Interviewer: The target is a lysozyme inhibitor LprI-like N-terminal domain-containing protein from Duganella: MSRPLSAFTFALVLVLGAGSAHARDCATATSTRDMNACAAGTQKAAEDRLNTEYQRVRDTLDRGAIRTQFVAAQRLWIKFREADCKTVLALYGTGSARTVMYLGCMQDRAETRTRELERFTGPG

The starting antibody Fv, numbered sequentially along each chain, is: VH: EVKLVESGGGLVQPGGSLSLSCAASGFDVEFYKMTWVRQPPGKALEWLALIRKASEGSTTEYSASVKGRFTISRDNSQSILYLQMNALRAEDSATYYCTRVEDFELGMEYWGQGTTLTVSS VL: DIQMTQSPASLSVSVGETVTITCRATKNIGNDLAWYQQKQGRSPQLLVYAADVLDDGVPSRFSGSGSGTQFSLRINSLQSEDFGNYYCQHNYKNSYTFGGGTKLEIK

A model of the two together, with the target as the first chain:
């Protein structure tokens, strides 16, 4: 009987390495702390996708006036998003949902902007 | 209106410690990358430290000149950024600014007025 | 780490002249460069980001240019309110370094 205990131990370590807080289904989060952590994760993922798409589009543009205008437009969009999501913070005041709703606003804007940038470059 | 106000500067002996504060209004510090920058009298600006968004784990980075002696932190409920400075030296004498880094690294748009630290015997 | 060499260290010029300030990085930083103006006793103010994009409210007599390792700030038709110190700054890869500054004095 062979006993490859080292391979078995290695597989157990990989299973324990999964972050349970990030692996949780956001639909089941009920505490403020868990809802905030979940919203942070999905907002960060949307932000990272937006940044990737922004950089892709920027880098496809020739250096000069067109790229300069594109970067300026993104800066204006950042200011718009900040203003828009401050309204969400104001609606929720100091309530326990303010952080979740703000991060949701930031996520939704990032996802929408990503779709806009995908169309900006056309078929490729 | 986004506004930053530094405070806590003063006169300290070499080897001493001091904590600086930066009160933020018009935004919540937990949602932005924040930095500290200093300027010795008559000299160039020097970046010191950053703290990332709470959604990015509030991780920190330091310049080599202050790593191990300075700690950046924040109180998200009060929207206050801090710089704890230990083992102070004469070359730490400067005006200290807090500033906000705009998303996608598009510059440091907002600066406070600065607070001045003097380290002398 | 990336060093920023800014030149000249100072300029003494008349109102109406055109000036150019340069900044050189020791590594290719793409267009991850900003320019700041600092008047005496005041905080820095952002002028240019992404090498060549003017911040909102900055007069069109200012312009930034360059990429990679060499960058310039140009001020056409200098005005009396333009004197002060100017700094370049990279924002490449979670590190920030400022240039040594340029003091712009008006005759």
């Amino acid at each position: 009987m062979s006993r490859p205990l080292s391979a078995f131990t290695f597989a157990l370590v990989l299973v324990l390495g999964a972050g349970s807080a990030h692996a949780r289904d956001c639909a089941t989060a009920t505490s403020t702390r868990d809802m905030n952590a979940c919203a942070a994760g999905t907002q960060k993922a949307a932000e990272d996708r937006l940044n990737t798409e922004y950089q892709r589009v920027r880098d496809t543009l020739d250096r000069g006036a067109i790229r300069t205008q594109f970067v300026a437009a993104q800066r204006l969009w950042i200011k718009f998003r900040e203003a828009d999501c401050k309204t969400v913070l104001a609606l929720y005041g100091t309530g326990s949902a303010r952080t979740v709703m703000y991060l949701g606003c930031m996520q939704d804007r990032a996802e929408t902007r990503t779709r806009e940038l995908e169309r900006f470059t056309g078929p490729g | 209106e986004v506004k930053l106000v530094e405070s806590g500067g003063g006169l300290v002996q070499p080897g001493g410690s001091l904590s600086l504060s930066c009160a933020a209004s018009g935004f919540d510090v937990e949602f932005y990358k924040m930095t500290w920058v200093r300027q010795p009298p008559g000299k160039a600006l020097e970046w010191l430290a950053l703290i990332r968004k709470a959604s990015e784990g509030s991780t920190t980075e330091y310049s080599a000149s202050v790593k191990g002696r300075f700690t950046i932190s924040r109180d998200n409920s009060q929207s206050i950024l801090y710089l704890q400075m230990n083992a102070l030296r004469a070359e730490d004498s400067a005006t200290y600014y807090c500033t906000r880094v705009e998303d996608f690294e598009l510059g440091m748009e907002y600066w406070g007025q600065g607070t001045t630290l003097t380290v002398s015997s | 780490d990336i060093q920023m060499t800014q030149s000249p260290a100072s300029l003494s010029v008349s109102v109406g002249e055109t000036v150019t300030i340069t900044c050189r990085a020791t590594k290719n930083i793409g267009n991850d460069l900003a320019w700041y103006q600092q008047k005496q006793g005041r905080s820095p103010q952002l002028l240019v980001y992404a090498a060549d994009v003017l911040d909102d409210g900055v007069p069109s007599r200012f312009s930034g240019s360059g990429s990679g390792t060499q960058f310039s700030l140009r001020i056409n038709s200098l005005q009396s309110e333009d004197f002060g110190n100017y700094y370049c700054q990279h924002n490449y890869k979670n590190s920030y370094t400022f240039g040594g500054g340029t003091k712009l004095e008006i005759k």

Designer: Every structure here is a computed model, and every binding outcome is a prediction rather than a measurement.

Interviewer: What does heavy-chain Phe27 to Gln do?

Designer: Computed binding stays about level. This CDR-H1 phenylalanine only grazes target Glu82, and glutamine finds no lasting partner, so little seems at stake. The starting sequence remains the working design.

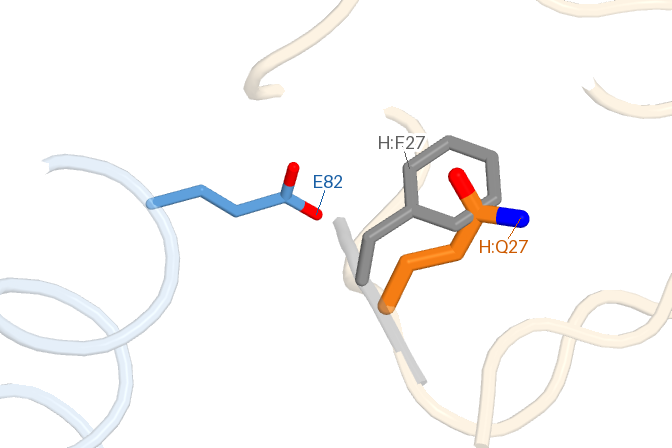
Heavy-chain Phe27 to Gln near target Glu82, with the old side chain gray, the new one orange and target residues blue. Throughout, dashed lines are the polar contacts of just the one model drawn; only those that persist from model to model count as bonds in the text.

Interviewer: And heavy-chain Phe31 to Leu with light-chain Asp52 to Ile?

Designer: The modelled interface deteriorates. Phe31 lies against target Leu89, Tyr102 and Leu103, while the smaller leucine reaches only Tyr102. In CDR-L2, isoleucine rests against target Arg67 and Thr68 but cannot make aspartate's hydrogen bond to Thr68. Either loss could be responsible.

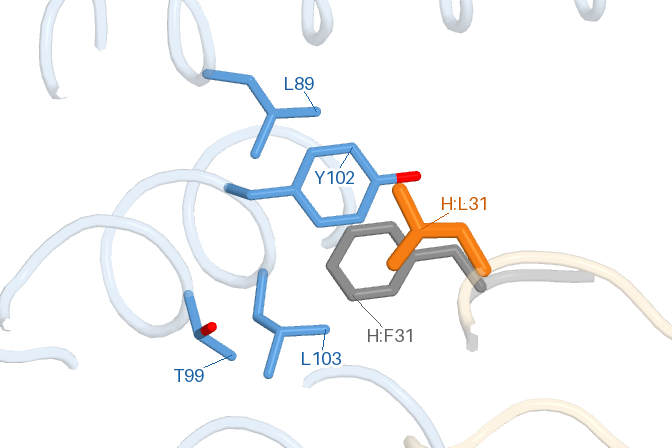
Heavy-chain Phe31 to Leu beside target Leu89, Thr99, Tyr102 and Leu103.

Interviewer: What about heavy-chain Asp28 to Thr with light-chain Asn31 to Ser?

Designer: Computed binding hardly moves. Threonine gives up the salt bridge to target Arg98, suggesting that the bridge is dispensable, and serine loses only faint contact with target Arg58 and Arg67. Neither edit is kept.

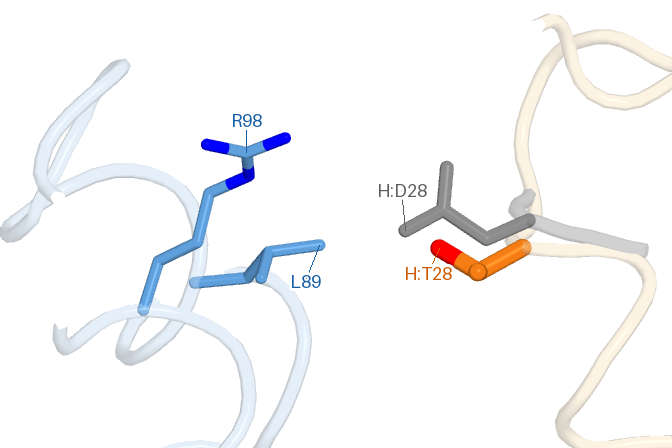
Heavy-chain Asp28 to Thr near target Leu89 and Arg98.

Interviewer: Suppose heavy-chain Phe31 to Trp comes with heavy-chain Phe104 to Arg?

Designer: That mutant is a far poorer predicted binder. Phe104, in CDR-H3, normally nestles among target Glu47, Leu50, Asn51, Gln74 and Ile78. The mutant cannot be placed reliably, so its contacts are unknown. Burying a charge there could be costly, as could extra bulk at heavy-chain 31.

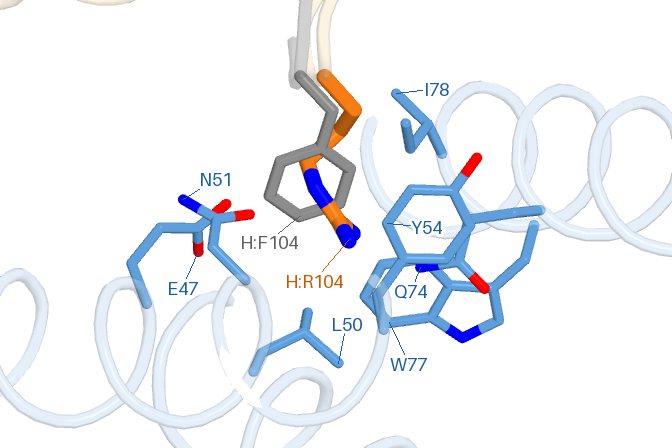
Heavy-chain Phe104 to Arg with target residues including Leu50, Tyr54, Trp77 and Ile78.

Interviewer: How does light-chain Gly30 to Lys fare?

Designer: The modelled interface improves, and this becomes the working design. Glycine in CDR-L1 has no steady contact, whereas lysine forms a salt bridge with target Asp59, despite the like charge of target Arg58 nearby. Light-chain Asp32 also pairs with Arg58, and heavy-chain Phe104 reaches target Tyr54, so the benefit may extend beyond the lysine.

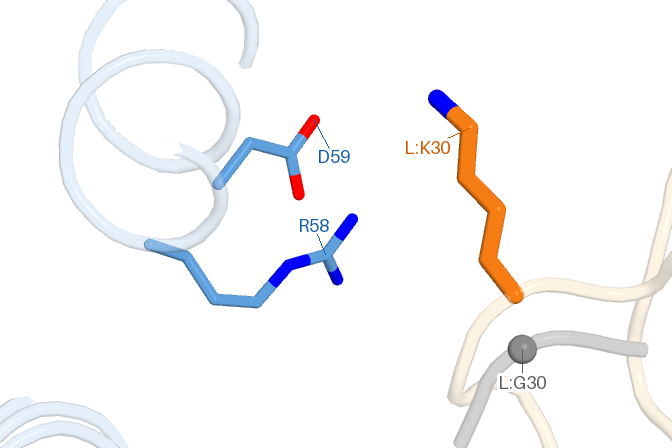
Light-chain Gly30 to Lys beside target Arg58 and Asp59.

Interviewer: What happens with heavy-chain Phe104 to Thr?

Designer: Computed binding goes down. The ring touches target Leu50, Asn51, Tyr54 and Ile78, and threonine retains only Ile78. Neighbouring heavy-chain Asp103 also loses its salt bridge to target Arg81. A small polar side chain probably suits this largely hydrophobic patch poorly.

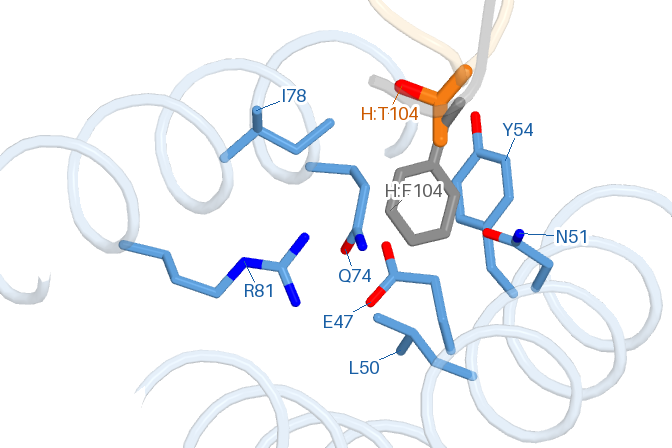
Heavy-chain Phe104 to Thr among target residues including Leu50, Asn51, Tyr54 and Ile78.

Interviewer: And light-chain Ala50 to Asp with light-chain Asp52 to Glu?

Designer: Computed binding is essentially unchanged. Asp50 pairs with target Arg58 and Glu52 with target Arg63, but the old residues' bonds to target Arg67 and Thr68 disappear. It looks like an even trade, and the working design stands.

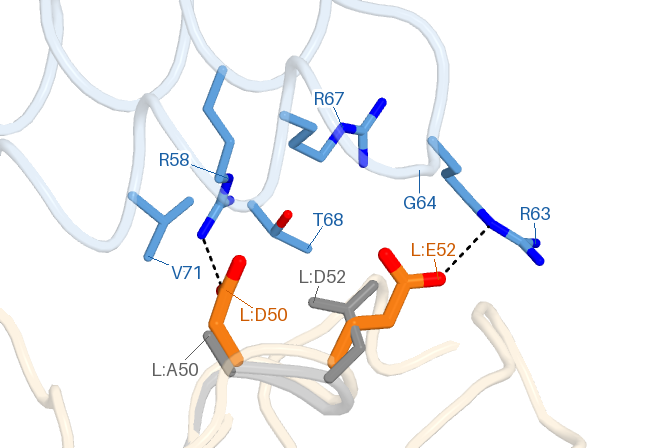
Light-chain Ala50 to Asp and Asp52 to Glu near target Arg58, Arg63, Arg67 and Thr68.

Interviewer: What comes of heavy-chain Ser55 to Val?

Designer: It is a poorer predicted binder. Both side chains sit against target Ala40 from CDR-H2, so the contacts do not explain the drop. The missing hydroxyl might matter.

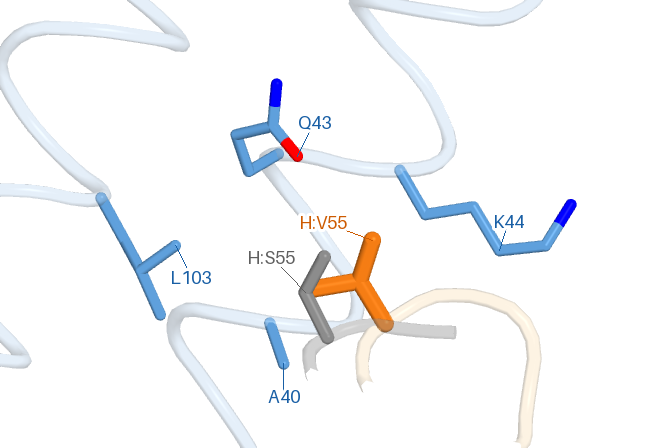
Heavy-chain Ser55 to Val near target Ala40, Gln43, Lys44 and Leu103.

Interviewer: How about heavy-chain Glu30 to Asp with light-chain Ala50 to Arg?

Designer: Computed binding goes down sharply. The heavy-chain edit loses only a glancing contact with target Thr99. Arg50 loses alanine's backbone hydrogen bond to target Arg67 and brings positive charge close to target Arg58. I suspect repulsion, since aspartate there is tolerated, but the edits are not separated.

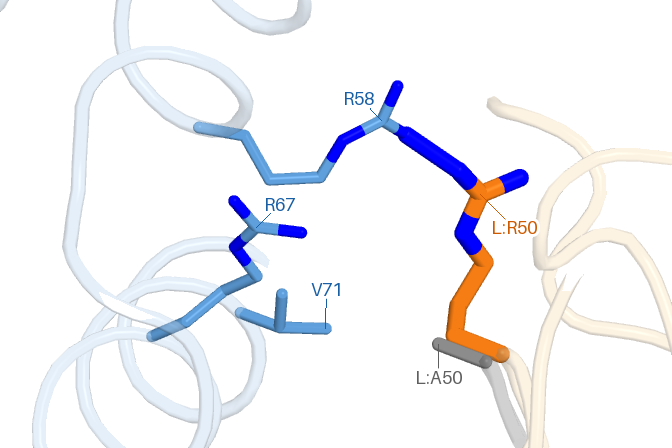
Light-chain Ala50 to Arg near target Arg58, Arg67 and Val71.

Interviewer: What about heavy-chain Ser55 to Thr with light-chain Asp55 to Glu?

Designer: This is a better predicted binder, and both edits join the working design. Threonine still meets target Ala40, and glutamate preserves the salt bridge to target Arg75, while light-chain Asp56 loses its bridge to target Lys79. Those contacts leave the gain unexplained. Threonine does retain the hydroxyl that valine lacks, but neither edit can claim the credit alone.

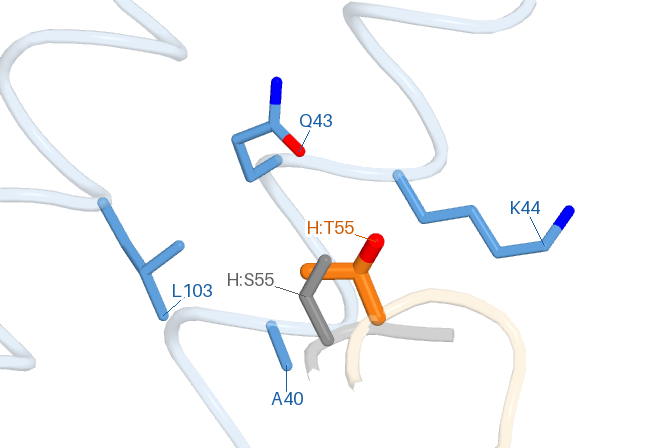
Heavy-chain Ser55 to Thr near target Ala40, Gln43, Lys44 and Leu103.

Interviewer: And heavy-chain Tyr32 to Ser with heavy-chain Lys53 to Arg?

Designer: The modelled interface deteriorates badly. Serine loses tyrosine's hydrogen bond to target Glu82, probably because it is too short. Arginine, though still positive, fails to reproduce lysine's salt bridge to target Glu47. Heavy-chain Asp103 loses target Arg81 as well, so the disturbance spreads.

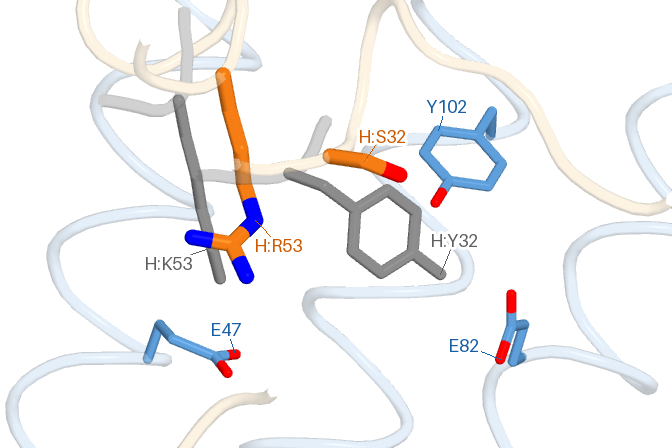
Heavy-chain Tyr32 to Ser and Lys53 to Arg with target Glu47, Glu82 and Tyr102.

Interviewer: What do heavy-chain Asp28 to Glu and heavy-chain Gly107 to Asp give?

Designer: Computed binding goes up, and the working design takes both. The longer Glu28 holds target Arg98 and also lies against target Leu89. Asp107 forms a salt bridge to target Arg75, where glycine had no steady contact. Elsewhere in CDR-H3, Glu105 gains a hydrogen bond to target Tyr54 and Leu106 leaves Arg75, so a resettled loop may contribute.

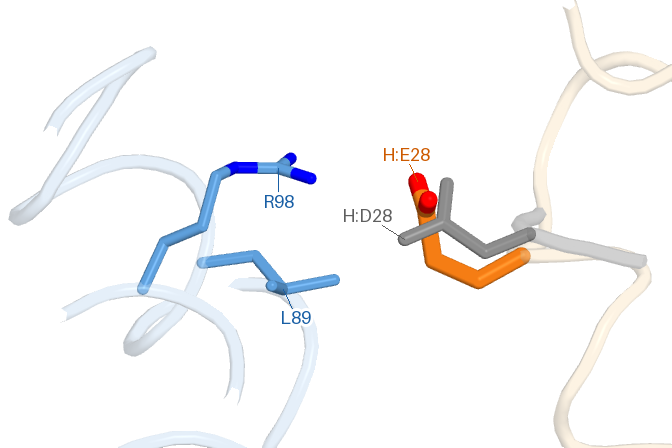
Heavy-chain Asp28 to Glu beside target Leu89 and Arg98.

Interviewer: How about light-chain Asn31 to Thr with light-chain Glu55 to Asp?

Designer: The modelled interface holds roughly steady. Threonine turns a faint touch on target Arg67 into a hydrogen bond, while the shorter aspartate loses the salt bridge to target Arg75. These may cancel, or both may matter little. Neither is adopted.

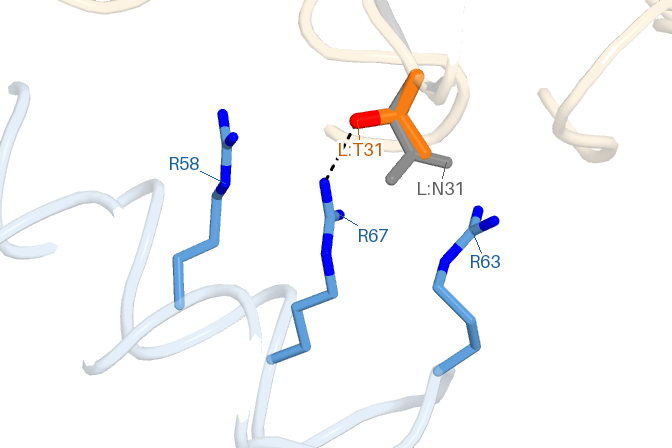
Light-chain Asn31 to Thr near target Arg58, Arg63 and Arg67.

Interviewer: And light-chain Asn31 to Asp alone?

Designer: Computed binding is about the same. Aspartate forms salt bridges with target Arg63 and Arg67, but such pairs may barely repay the cost of shedding water. Asparagine stays.

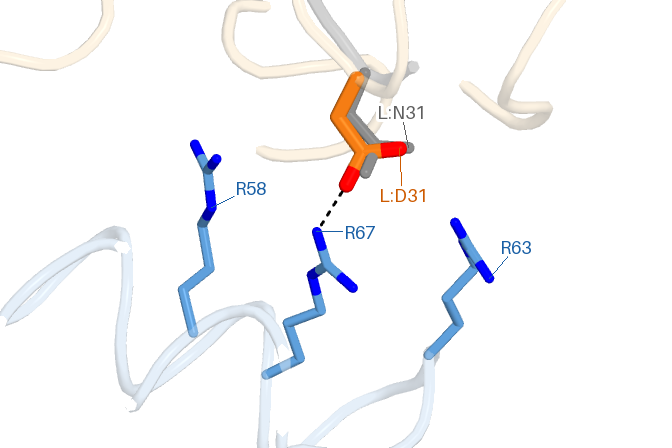
Light-chain Asn31 to Asp near target Arg58, Arg63 and Arg67.

Interviewer: What if heavy-chain Glu28 to Asp accompanies light-chain Asn31 to Thr?

Designer: The mutant is a comparable predicted binder and is not kept. Aspartate holds target Arg98 but lets go of target Leu89, while threonine again bonds to target Arg67. This hints that Asp107 matters more than Glu28 in their shared gain, though threonine could mask a loss.

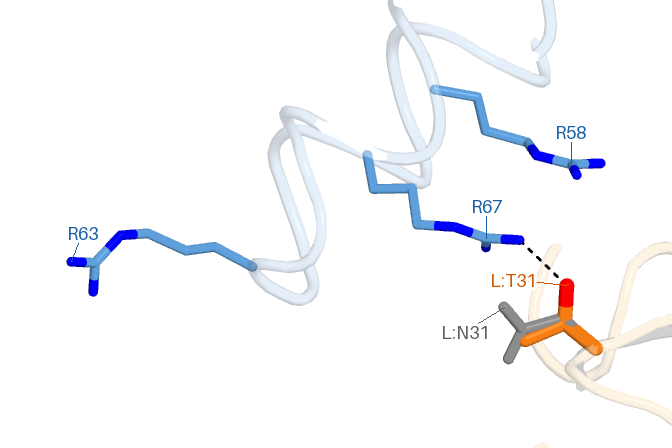
Light-chain Asn31 to Thr, from this paired mutant, with target Arg58, Arg63 and Arg67.

Interviewer: What about heavy-chain Tyr32 to His with light-chain Tyr49 to Gln?

Designer: Computed binding goes down. Histidine only brushes target Glu82, without tyrosine's hydrogen bond. Framework Tyr49 lies against target Val71 and Arg75, and glutamine trades that packing for a hydrogen bond to Arg75. Losing either tyrosine could account for the decline.

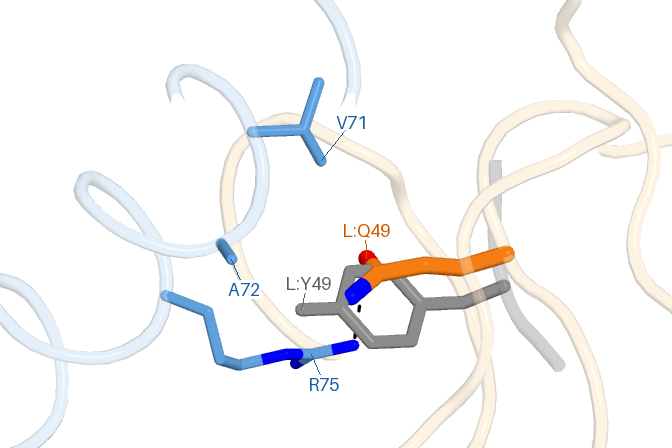
Light-chain Tyr49 to Gln beside target Val71, Ala72 and Arg75.

Interviewer: And heavy-chain Asp103 to Gln with heavy-chain Phe104 to Val?

Designer: Computed binding shows little change, so the working design stands. Valine retains only target Tyr54 and Ile78 from the ring's patch. Glutamine gives up the bridge to target Arg81 but removes a like charge beside target Glu47. That relief may offset the lost packing, or valine's hydrophobic surface may suffice where threonine's does not.

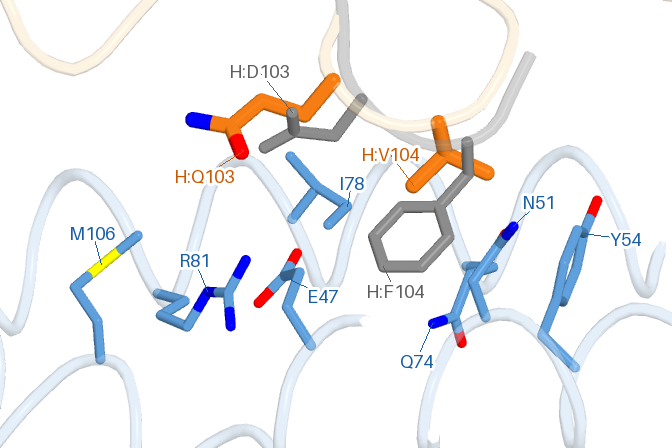
Heavy-chain Asp103 to Gln and Phe104 to Val with target residues including Glu47, Tyr54, Ile78 and Arg81.

Interviewer: Which design comes out best overall?

Designer: The one with heavy-chain Asp28 to Glu, Ser55 to Thr and Gly107 to Asp, plus light-chain Gly30 to Lys and Asp55 to Glu. It is a far better predicted binder than the start, with a confidently modelled interface: VH: EVKLVESGGGLVQPGGSLSLSCAASGFEVEFYKMTWVRQPPGKALEWLALIRKATEGSTTEYSASVKGRFTISRDNSQSILYLQMNALRAEDSATYYCTRVEDFELDMEYWGQGTTLTVSS VL: DIQMTQSPASLSVSVGETVTITCRATKNIKNDLAWYQQKQGRSPQLLVYAADVLEDGVPSRFSGSGSGTQFSLRINSLQSEDFGNYYCQHNYKNSYTFGGGTKLEIK

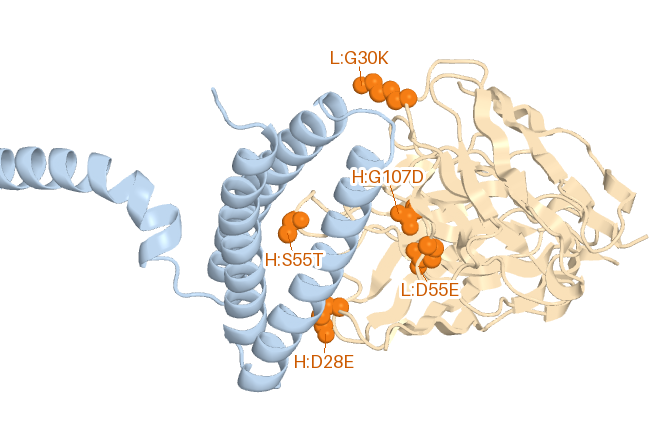
The final complex, with the target pale blue, the binder pale orange and side chains that differ from the start as orange spheres.

Interviewer: So what does this target want from a binder?

Designer: The predictions favor hydrophobic packing on its helices, surrounded by well-placed charges. Heavy-chain Phe104 covers target Leu50, Tyr54, Trp77 and Ile78, although valine is tolerated alongside Gln103. Heavy-chain Phe31 covers target Tyr102 and Leu103, and light-chain Tyr49 and Val53 cover target Val71.

Target Arg75 draws acidic partners in heavy-chain Asp107 and Glu109 and light-chain Glu55. Target Glu82 takes heavy-chain Tyr32 and Arg100, and target Glu47 takes heavy-chain Lys53. The models also favor a small hydroxyl side chain at heavy-chain 55 and lysine at light-chain 30, though its bridge to target Asp59 is not among the final contacts.

They argue against threonine at heavy-chain 104 and valine at heavy-chain 55. Less certainly, because the edits come in pairs, they disfavor arginine at heavy-chain 53 or 104 or light-chain 50, and replacing heavy-chain Phe31, heavy-chain Tyr32 or light-chain Tyr49. Extra bonds to target Arg63 and Arg67 bring no clear predicted gain.